# A minibinder against a helical face of a bacterial isomerase

A lone tryptophan, set among alanines, glutamates and other mostly helical residues, marks this site on bacterial (4S)-4-hydroxy-5-phosphonooxypentane-2,3-dione isomerase. The design aimed at it is a 92-residue minibinder. All structures and outcomes here are predicted by computation, and none is measured.

Target sequence: MYIVHVFVHVKPDHIEAFKAATIENARNGVQEPGIARFDVIQQADDPTRFVLIEVYRTPDDPAKHKETAHYTQWREVCEPLLAEPRSRVVYDNVFPDEQGW

Starting binder: DRSERLLRETLDFLRDLLSKAKSPVSRAKIEAMIAELESEDTPLAVLEIYVLAMEGYRRAVERRGREDYEVITQFVGIFFAIFEALKAARRR

At the start, binder helix 3 lies along target Thr72, Gln73 and Glu76, while helix 4 runs from target Ala69 toward Ala21 and Ala17. Every mutation is in the binder, and each variant is compared with its parent, the best design so far.

## The two contact helices

Problem: What is the effect of p.Ala53Val and p.Arg64Met, both in helix 3?

Solution: The pair is computed to be favorable, and this variant becomes the parent. Binder Ala53 only grazes target Val77, whereas the larger valine packs against it. Binder Met64 keeps arginine's contacts with target Ala69 and Thr72 but gives up a hydrogen bond to the backbone of target Glu67. Better nonpolar packing may explain the gain, though neither mutation can be credited alone.

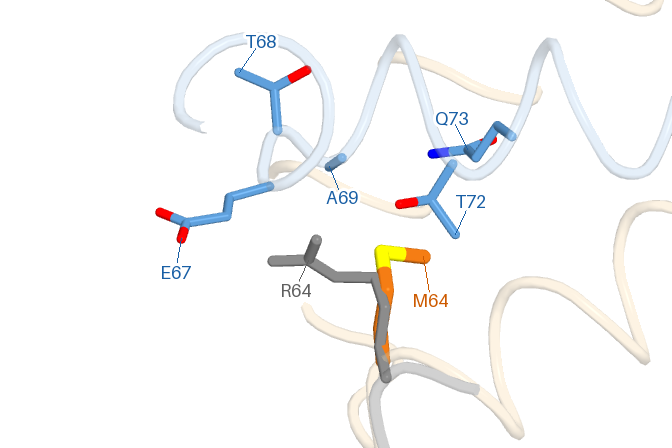
The p.Arg64Met site, with the old side chain gray, the new one orange, and target residues including Glu67, Ala69 and Thr72 blue. These views use one predicted model apiece and draw its polar contacts as dashes; only those that persist from model to model count as bonds in the text.

Problem: How does p.Phe75His in helix 4 fare?

Solution: It is computed to be strongly unfavorable. In the parent, binder Phe75 hydrogen-bonds to target Gln73 through its backbone, but the variant cannot be placed reliably on the target. Histidine has the same backbone, so the loss probably comes from replacing a hydrophobic ring with a smaller, polar one.

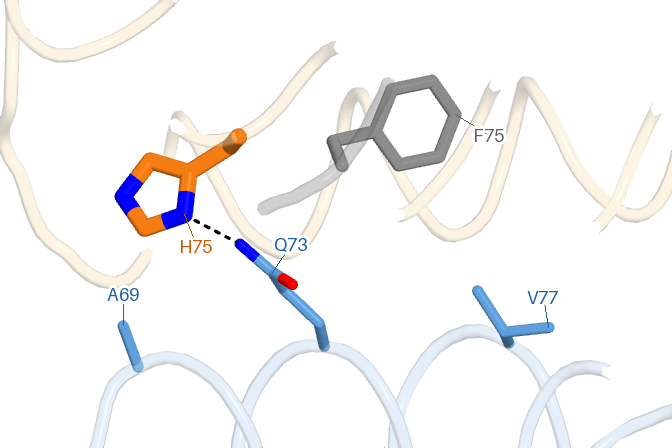
The p.Phe75His site beside target Ala69, Gln73 and Val77.

Problem: What follows from p.Val71Arg with p.Ile78Glu, both in helix 4?

Solution: The combination is computed to be strongly unfavorable, and no dependable complex emerges. In the parent, the backbone of binder Val71 bonds to target Gln73, and binder Ile78 rests on target Ala21. Burying new charges here is likely costly, but either mutation could be responsible.

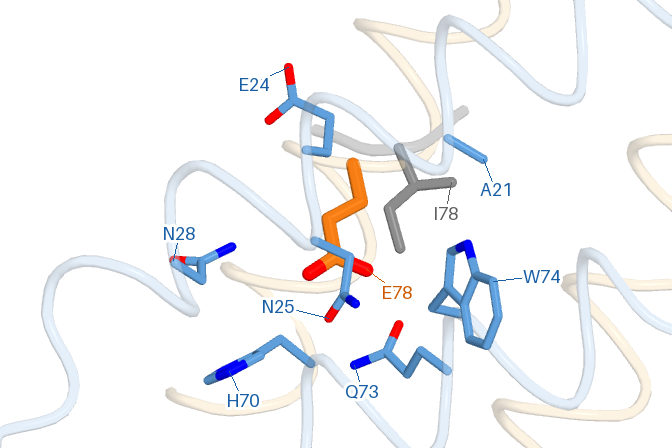
The p.Ile78Glu mutation overlaid on the parent's pose, near target Ala21, Glu24 and Trp74.

Problem: Farther along helix 4, what does p.Ile82Arg do?

Solution: This mutation is computed to be highly unfavorable, leaving the binder's position uncertain. Binder Ile82 covers target Ala17 and Ala21. Their methyl groups suit a hydrocarbon neighbor and presumably offer nothing to offset arginine's charge.

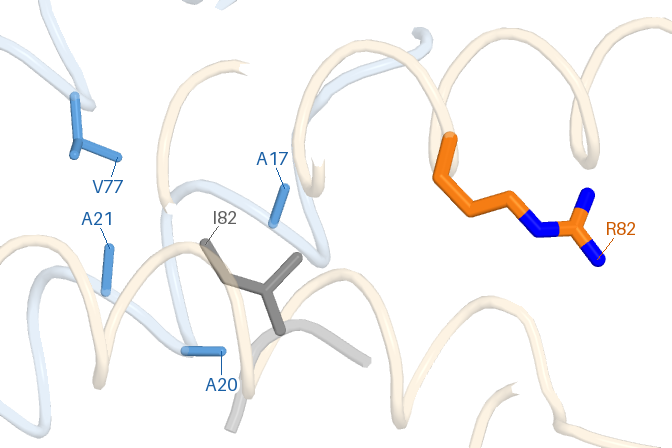
The p.Ile82Arg mutation overlaid on the parent's pose, near target Ala17, Ala20 and Ala21.

## Helix 3 and its neighbors

Problem: How does p.Gly56Lys in helix 3 compare with the parent?

Solution: It is computed to be strongly unfavorable. Binder Gly56 makes only slight contact with target Glu76 and Val77, while lysine presses on both and on target Pro80. However, binder Arg59 loses its salt bridge and hydrogen bond to target Glu76, and binder Arg63 leaves target Thr72. Having no side chain, glycine may allow the close approach these interactions need.

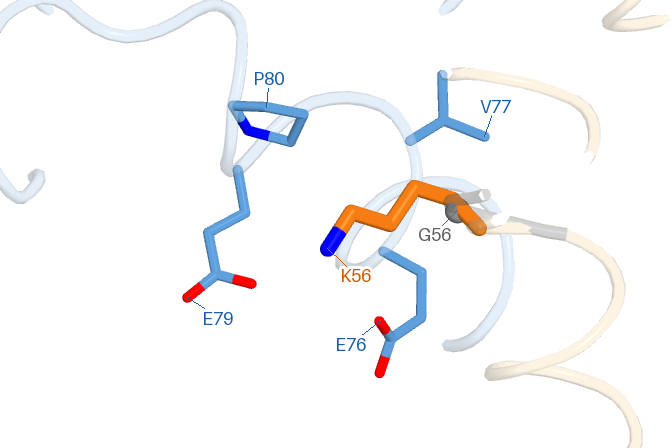
The p.Gly56Lys site with target Glu76, Val77 and Pro80.

Problem: What happens when p.Met64Arg in helix 3 accompanies p.Gln74Asn in helix 4?

Solution: The result is computed to be neutral, so the parent stays. Binder Arg64 regains its bond to the backbone of target Glu67. The shorter binder Asn74 still touches target His70 but no longer bonds to its backbone. Binder Ile78 gains contact with target Val77 as binder Leu52 loses target Pro80. These exchanges may each be minor, or they may cancel.

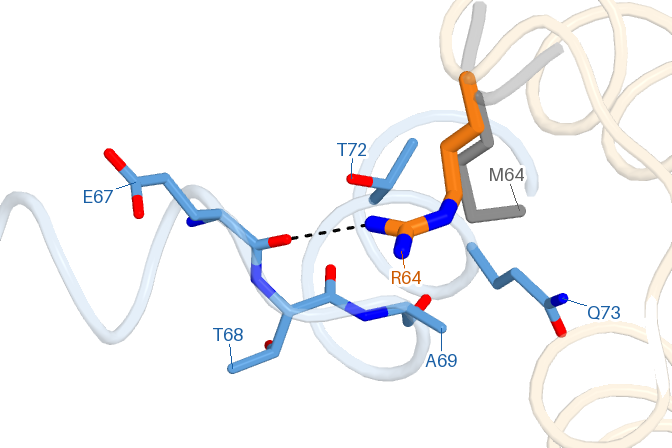
The p.Met64Arg site with target Glu67, Ala69 and Thr72.

Problem: What if p.Met64Arg is paired with p.Ala89Leu, near the end of helix 4?

Solution: This pairing is computed to be strongly unfavorable. Binder Arg64 behaves as in the previous variant, and binder Gln74 shifts from target His70 to Asn28. Binder Leu89, like alanine, merely brushes target Glu16. The comparison casts suspicion on leucine without isolating it, and the contacts do not explain so large a loss.

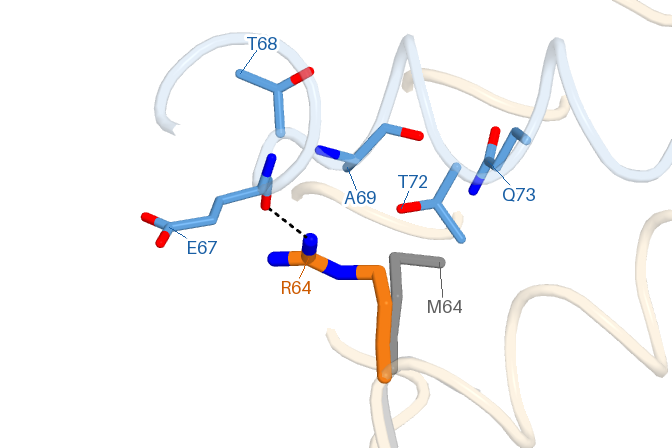
The p.Met64Arg site in this variant, with target residues Glu67, Thr68, Ala69 and Thr72.

Problem: How do p.Gly56Leu and p.Ala60Lys, a turn apart in helix 3, fare together?

Solution: They are computed to be highly unfavorable, with no trustworthy placement of the binder. In the parent, binder Gly56 lies near target Val77, and binder Ala60 nestles against target Thr72, Gln73 and Glu76. Crowding is plausible and agrees with the lysine result at position 56, although the two effects cannot be separated.

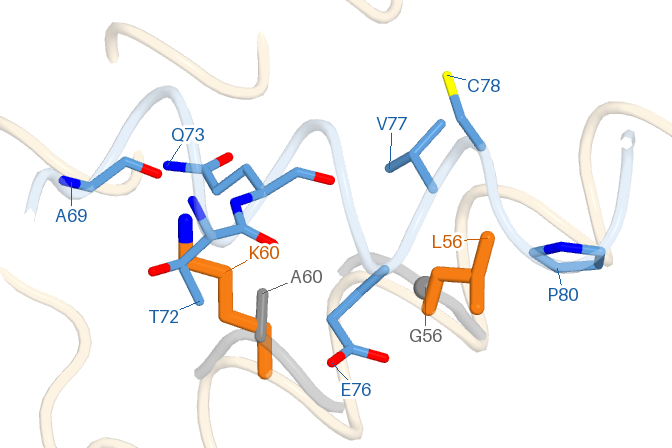
The p.Gly56Leu and p.Ala60Lys mutations overlaid on the parent's pose, near target Thr72, Gln73, Glu76 and Val77.

## Around target Gln73 and Trp74

Problem: What is the outcome of p.Ile78Met in helix 4?

Solution: The mutation is computed to be favorable and is carried forward. Binder Ile78 packs against target Ala21 alone, whereas methionine also reaches target Gln73, Trp74 and Val77. Its longer, unbranched, nonpolar chain seems to fit between the target's helices better. Nearby, binder Gln74 trades target His70 for a hydrogen bond to target Asn28.

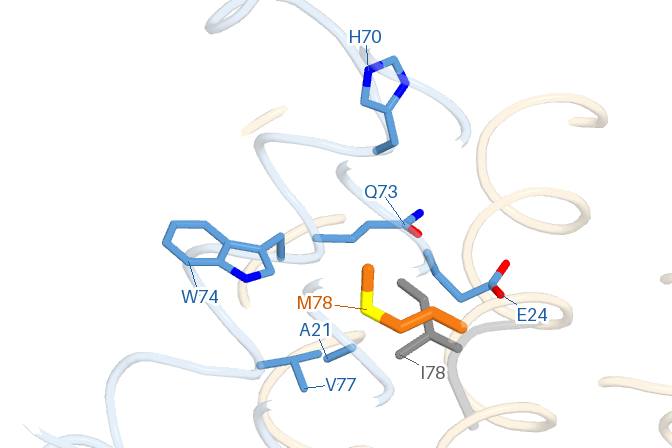
The p.Ile78Met site with target Ala21, Gln73, Trp74 and Val77.

Problem: What comes of p.Ala60Asn in helix 3 with p.Leu86Ile in helix 4?

Solution: Together they are computed to be neutral, and neither is kept. Binder Asn60 retains alanine's packing and adds hydrogen bonds to target Thr72 and Gln73, but those same residues lose contact with binder Met64 and a bond to binder Val71, respectively. Binder Ile86 lacks leucine's faint contact with target Glu16 and Ala17. The new bonds may simply replace what is lost.

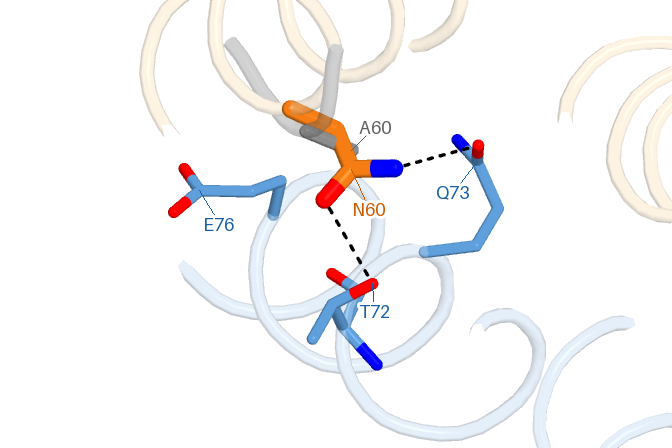
The p.Ala60Asn site with target Thr72, Gln73 and Glu76.

Problem: How does the design respond to p.Tyr57Phe in helix 3?

Solution: Removing this hydroxyl is computed to be strongly unfavorable. Binder Phe57 settles against target Gln73 and Val77, which tyrosine only skims. Among other shifts, binder Met78 moves from target Val77 toward Glu24, and binder Glu70 leaves target Ala69. The hydroxyl may help position the ring and its neighbors, but the contacts do not establish why it matters so much.

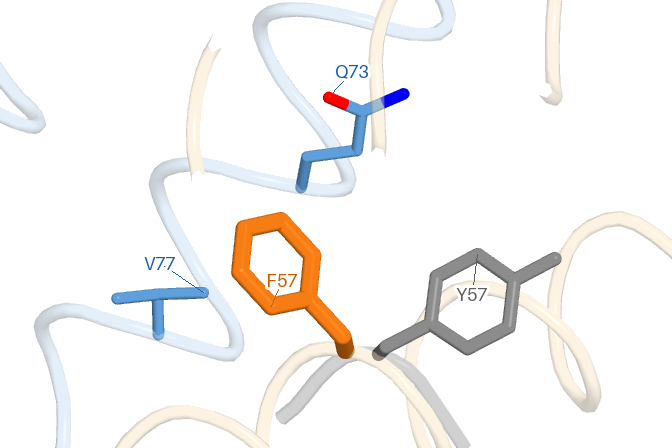
The p.Tyr57Phe site with target Gln73 and Val77.

Problem: In helix 4, what does p.Met78His do?

Solution: It is computed to be highly unfavorable. Binder His78 meets target Glu24 and His70, abandoning methionine's contacts with target Ala21, Gln73, Trp74 and Val77. Binder Ile49 also loses target His14, and binder Val71 its bond to target Gln73. A rigid, polar ring appears ill suited to the largely nonpolar space that methionine fills.

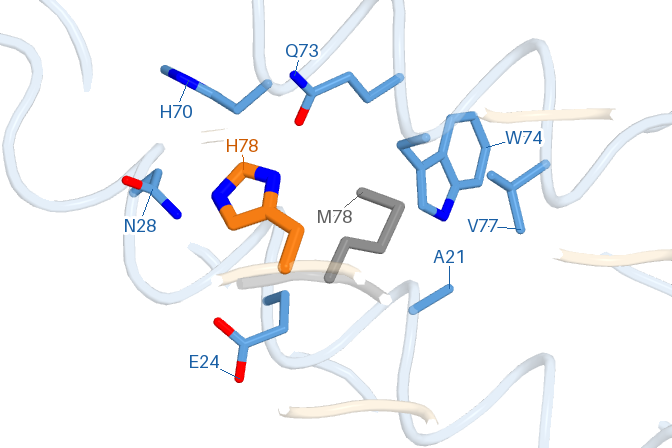
The p.Met78His site with target Ala21, Glu24, His70 and Trp74.

## The contact face and its surroundings

Problem: What is the effect of p.Lys29Arg in helix 2?

Solution: The exchange is computed to be strongly unfavorable, and the variant has no reliable docking arrangement. Binder Lys29 makes no consistent contact with the target, and arginine preserves its charge. The contacts leave this result unexplained.

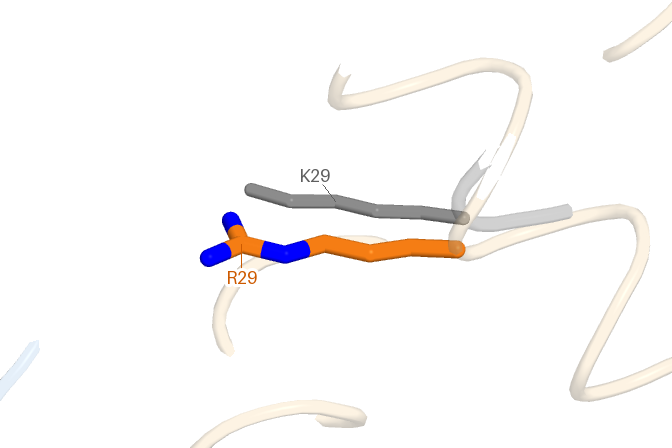
The p.Lys29Arg mutation overlaid on the parent's pose, with no target residue close enough to draw.

Problem: How do p.Gln74Thr and p.Met78His, a turn apart in helix 4, perform?

Solution: The variant is computed to be unfavorable, though less so than p.Met78His alone. Binder Thr74 contacts target His70 and Gln73 in place of glutamine's bond to target Asn28. Binder His78 touches target Glu24, Asn25 and Trp74 but still misses target Ala21 and Val77. Threonine may help accommodate the ring without restoring methionine's fit.

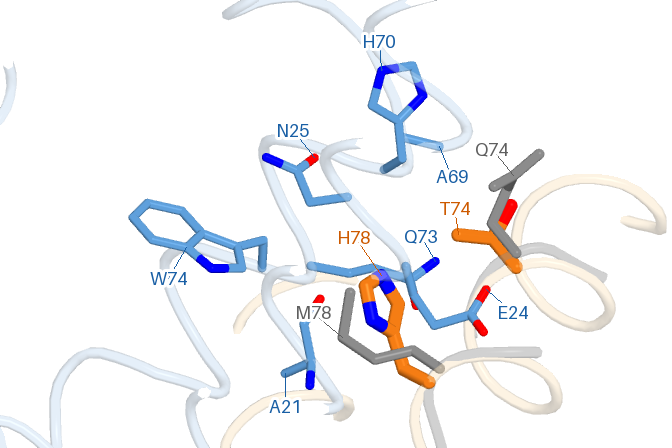
The p.Gln74Thr and p.Met78His sites with target Glu24, Asn25, His70, Gln73 and Trp74.

Problem: What results from p.Arg63Trp in helix 3 with p.Arg92Trp at the C terminus?

Solution: The pair is computed to be neutral and is not retained. Binder Trp63 keeps contact with target Thr72, shedding both a salt bridge to target Glu76 and a like-charge approach to target Arg75. The lost attraction and repulsion may balance. Binder residue 92 goes from a marginal contact with target Glu16 to no lasting one.

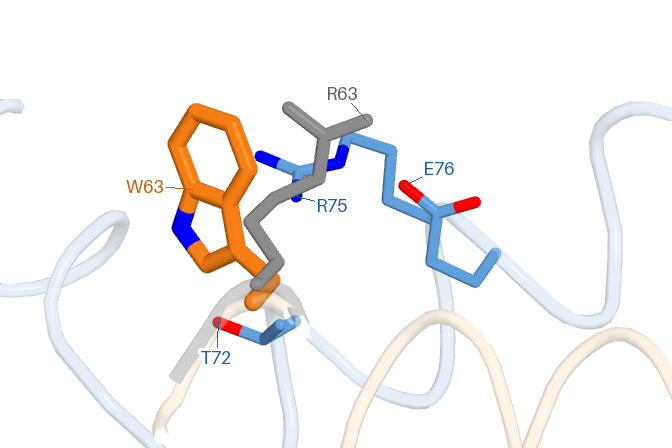
The p.Arg63Trp site with target Thr72, Arg75 and Glu76.

Problem: How does p.Ala81Val in helix 4 fare?

Solution: It is computed to be strongly unfavorable, with no convincing model of the complex. Binder Ala81 sits against target Glu24, where there may be no room for a branched side chain. Valine's lower helix propensity could also contribute.

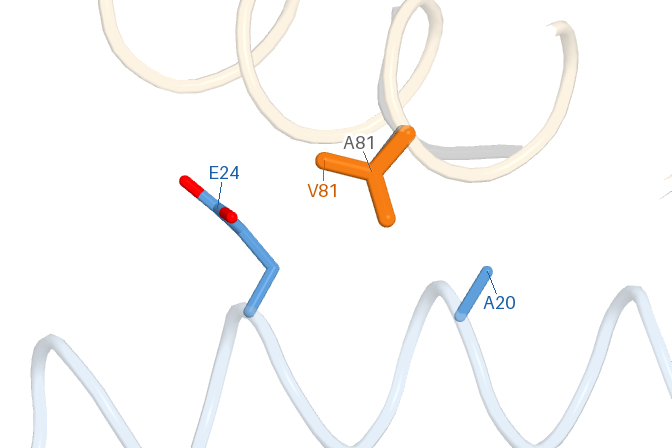
The p.Ala81Val site with target Ala20 and Glu24.

Problem: What does p.Tyr69Asp, early in helix 4, do?

Solution: This mutation is computed to be favorable and is kept. Neither side chain steadily touches the target. Elsewhere, binder Tyr57 now packs against target Gln73, binder Gln74 returns from target Asn28 to His70, and binder Glu70 leaves target Ala69. Aspartate often stabilizes the beginning of a helix, so the benefit may be indirect, but the contacts do not settle the cause.

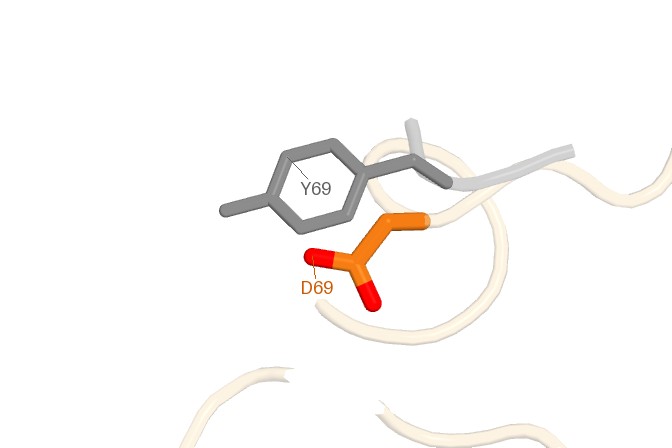
The p.Tyr69Asp site, with no target residue close enough to draw.

## The whole interface

The best design carries p.Ala53Val, p.Arg64Met, p.Tyr69Asp and p.Ile78Met. It is computed to be far more favorable than the start, and its interface is predicted with confidence.

Final binder: DRSERLLRETLDFLRDLLSKAKSPVSRAKIEAMIAELESEDTPLAVLEIYVLVMEGYRRAVERMGREDDEVITQFVGMFFAIFEALKAARRR

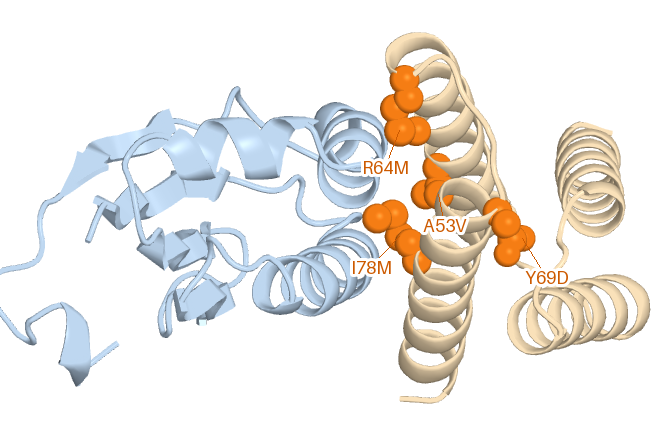
The final complex, with the target pale blue, the binder pale orange, and side chains that differ from the start as orange spheres.

On binder helix 4, the predictions favor a flexible, nonpolar methionine at 78, spanning target Ala21, Trp74 and Val77. They also favor phenylalanine at 75, a small alanine at 81, and isoleucine at 82 over target Ala17 and Ala21.

On binder helix 3, they favor glycine at 56 and tyrosine at 57, in an arrangement where binder Arg59 pairs with target Glu76. Nonpolar Val53 and Met64 are supported as a pair. Binder positions 60, 63 and 74 accept asparagine, tryptophan and asparagine, respectively, in the combinations tried. Away from the interface, the binder fares better with Asp69 and with Lys29 left in place.

The predictions argue against bulk at binder positions 56 and 81, removal of the hydroxyl at 57, and polar or charged side chains at 75, 78 and 82.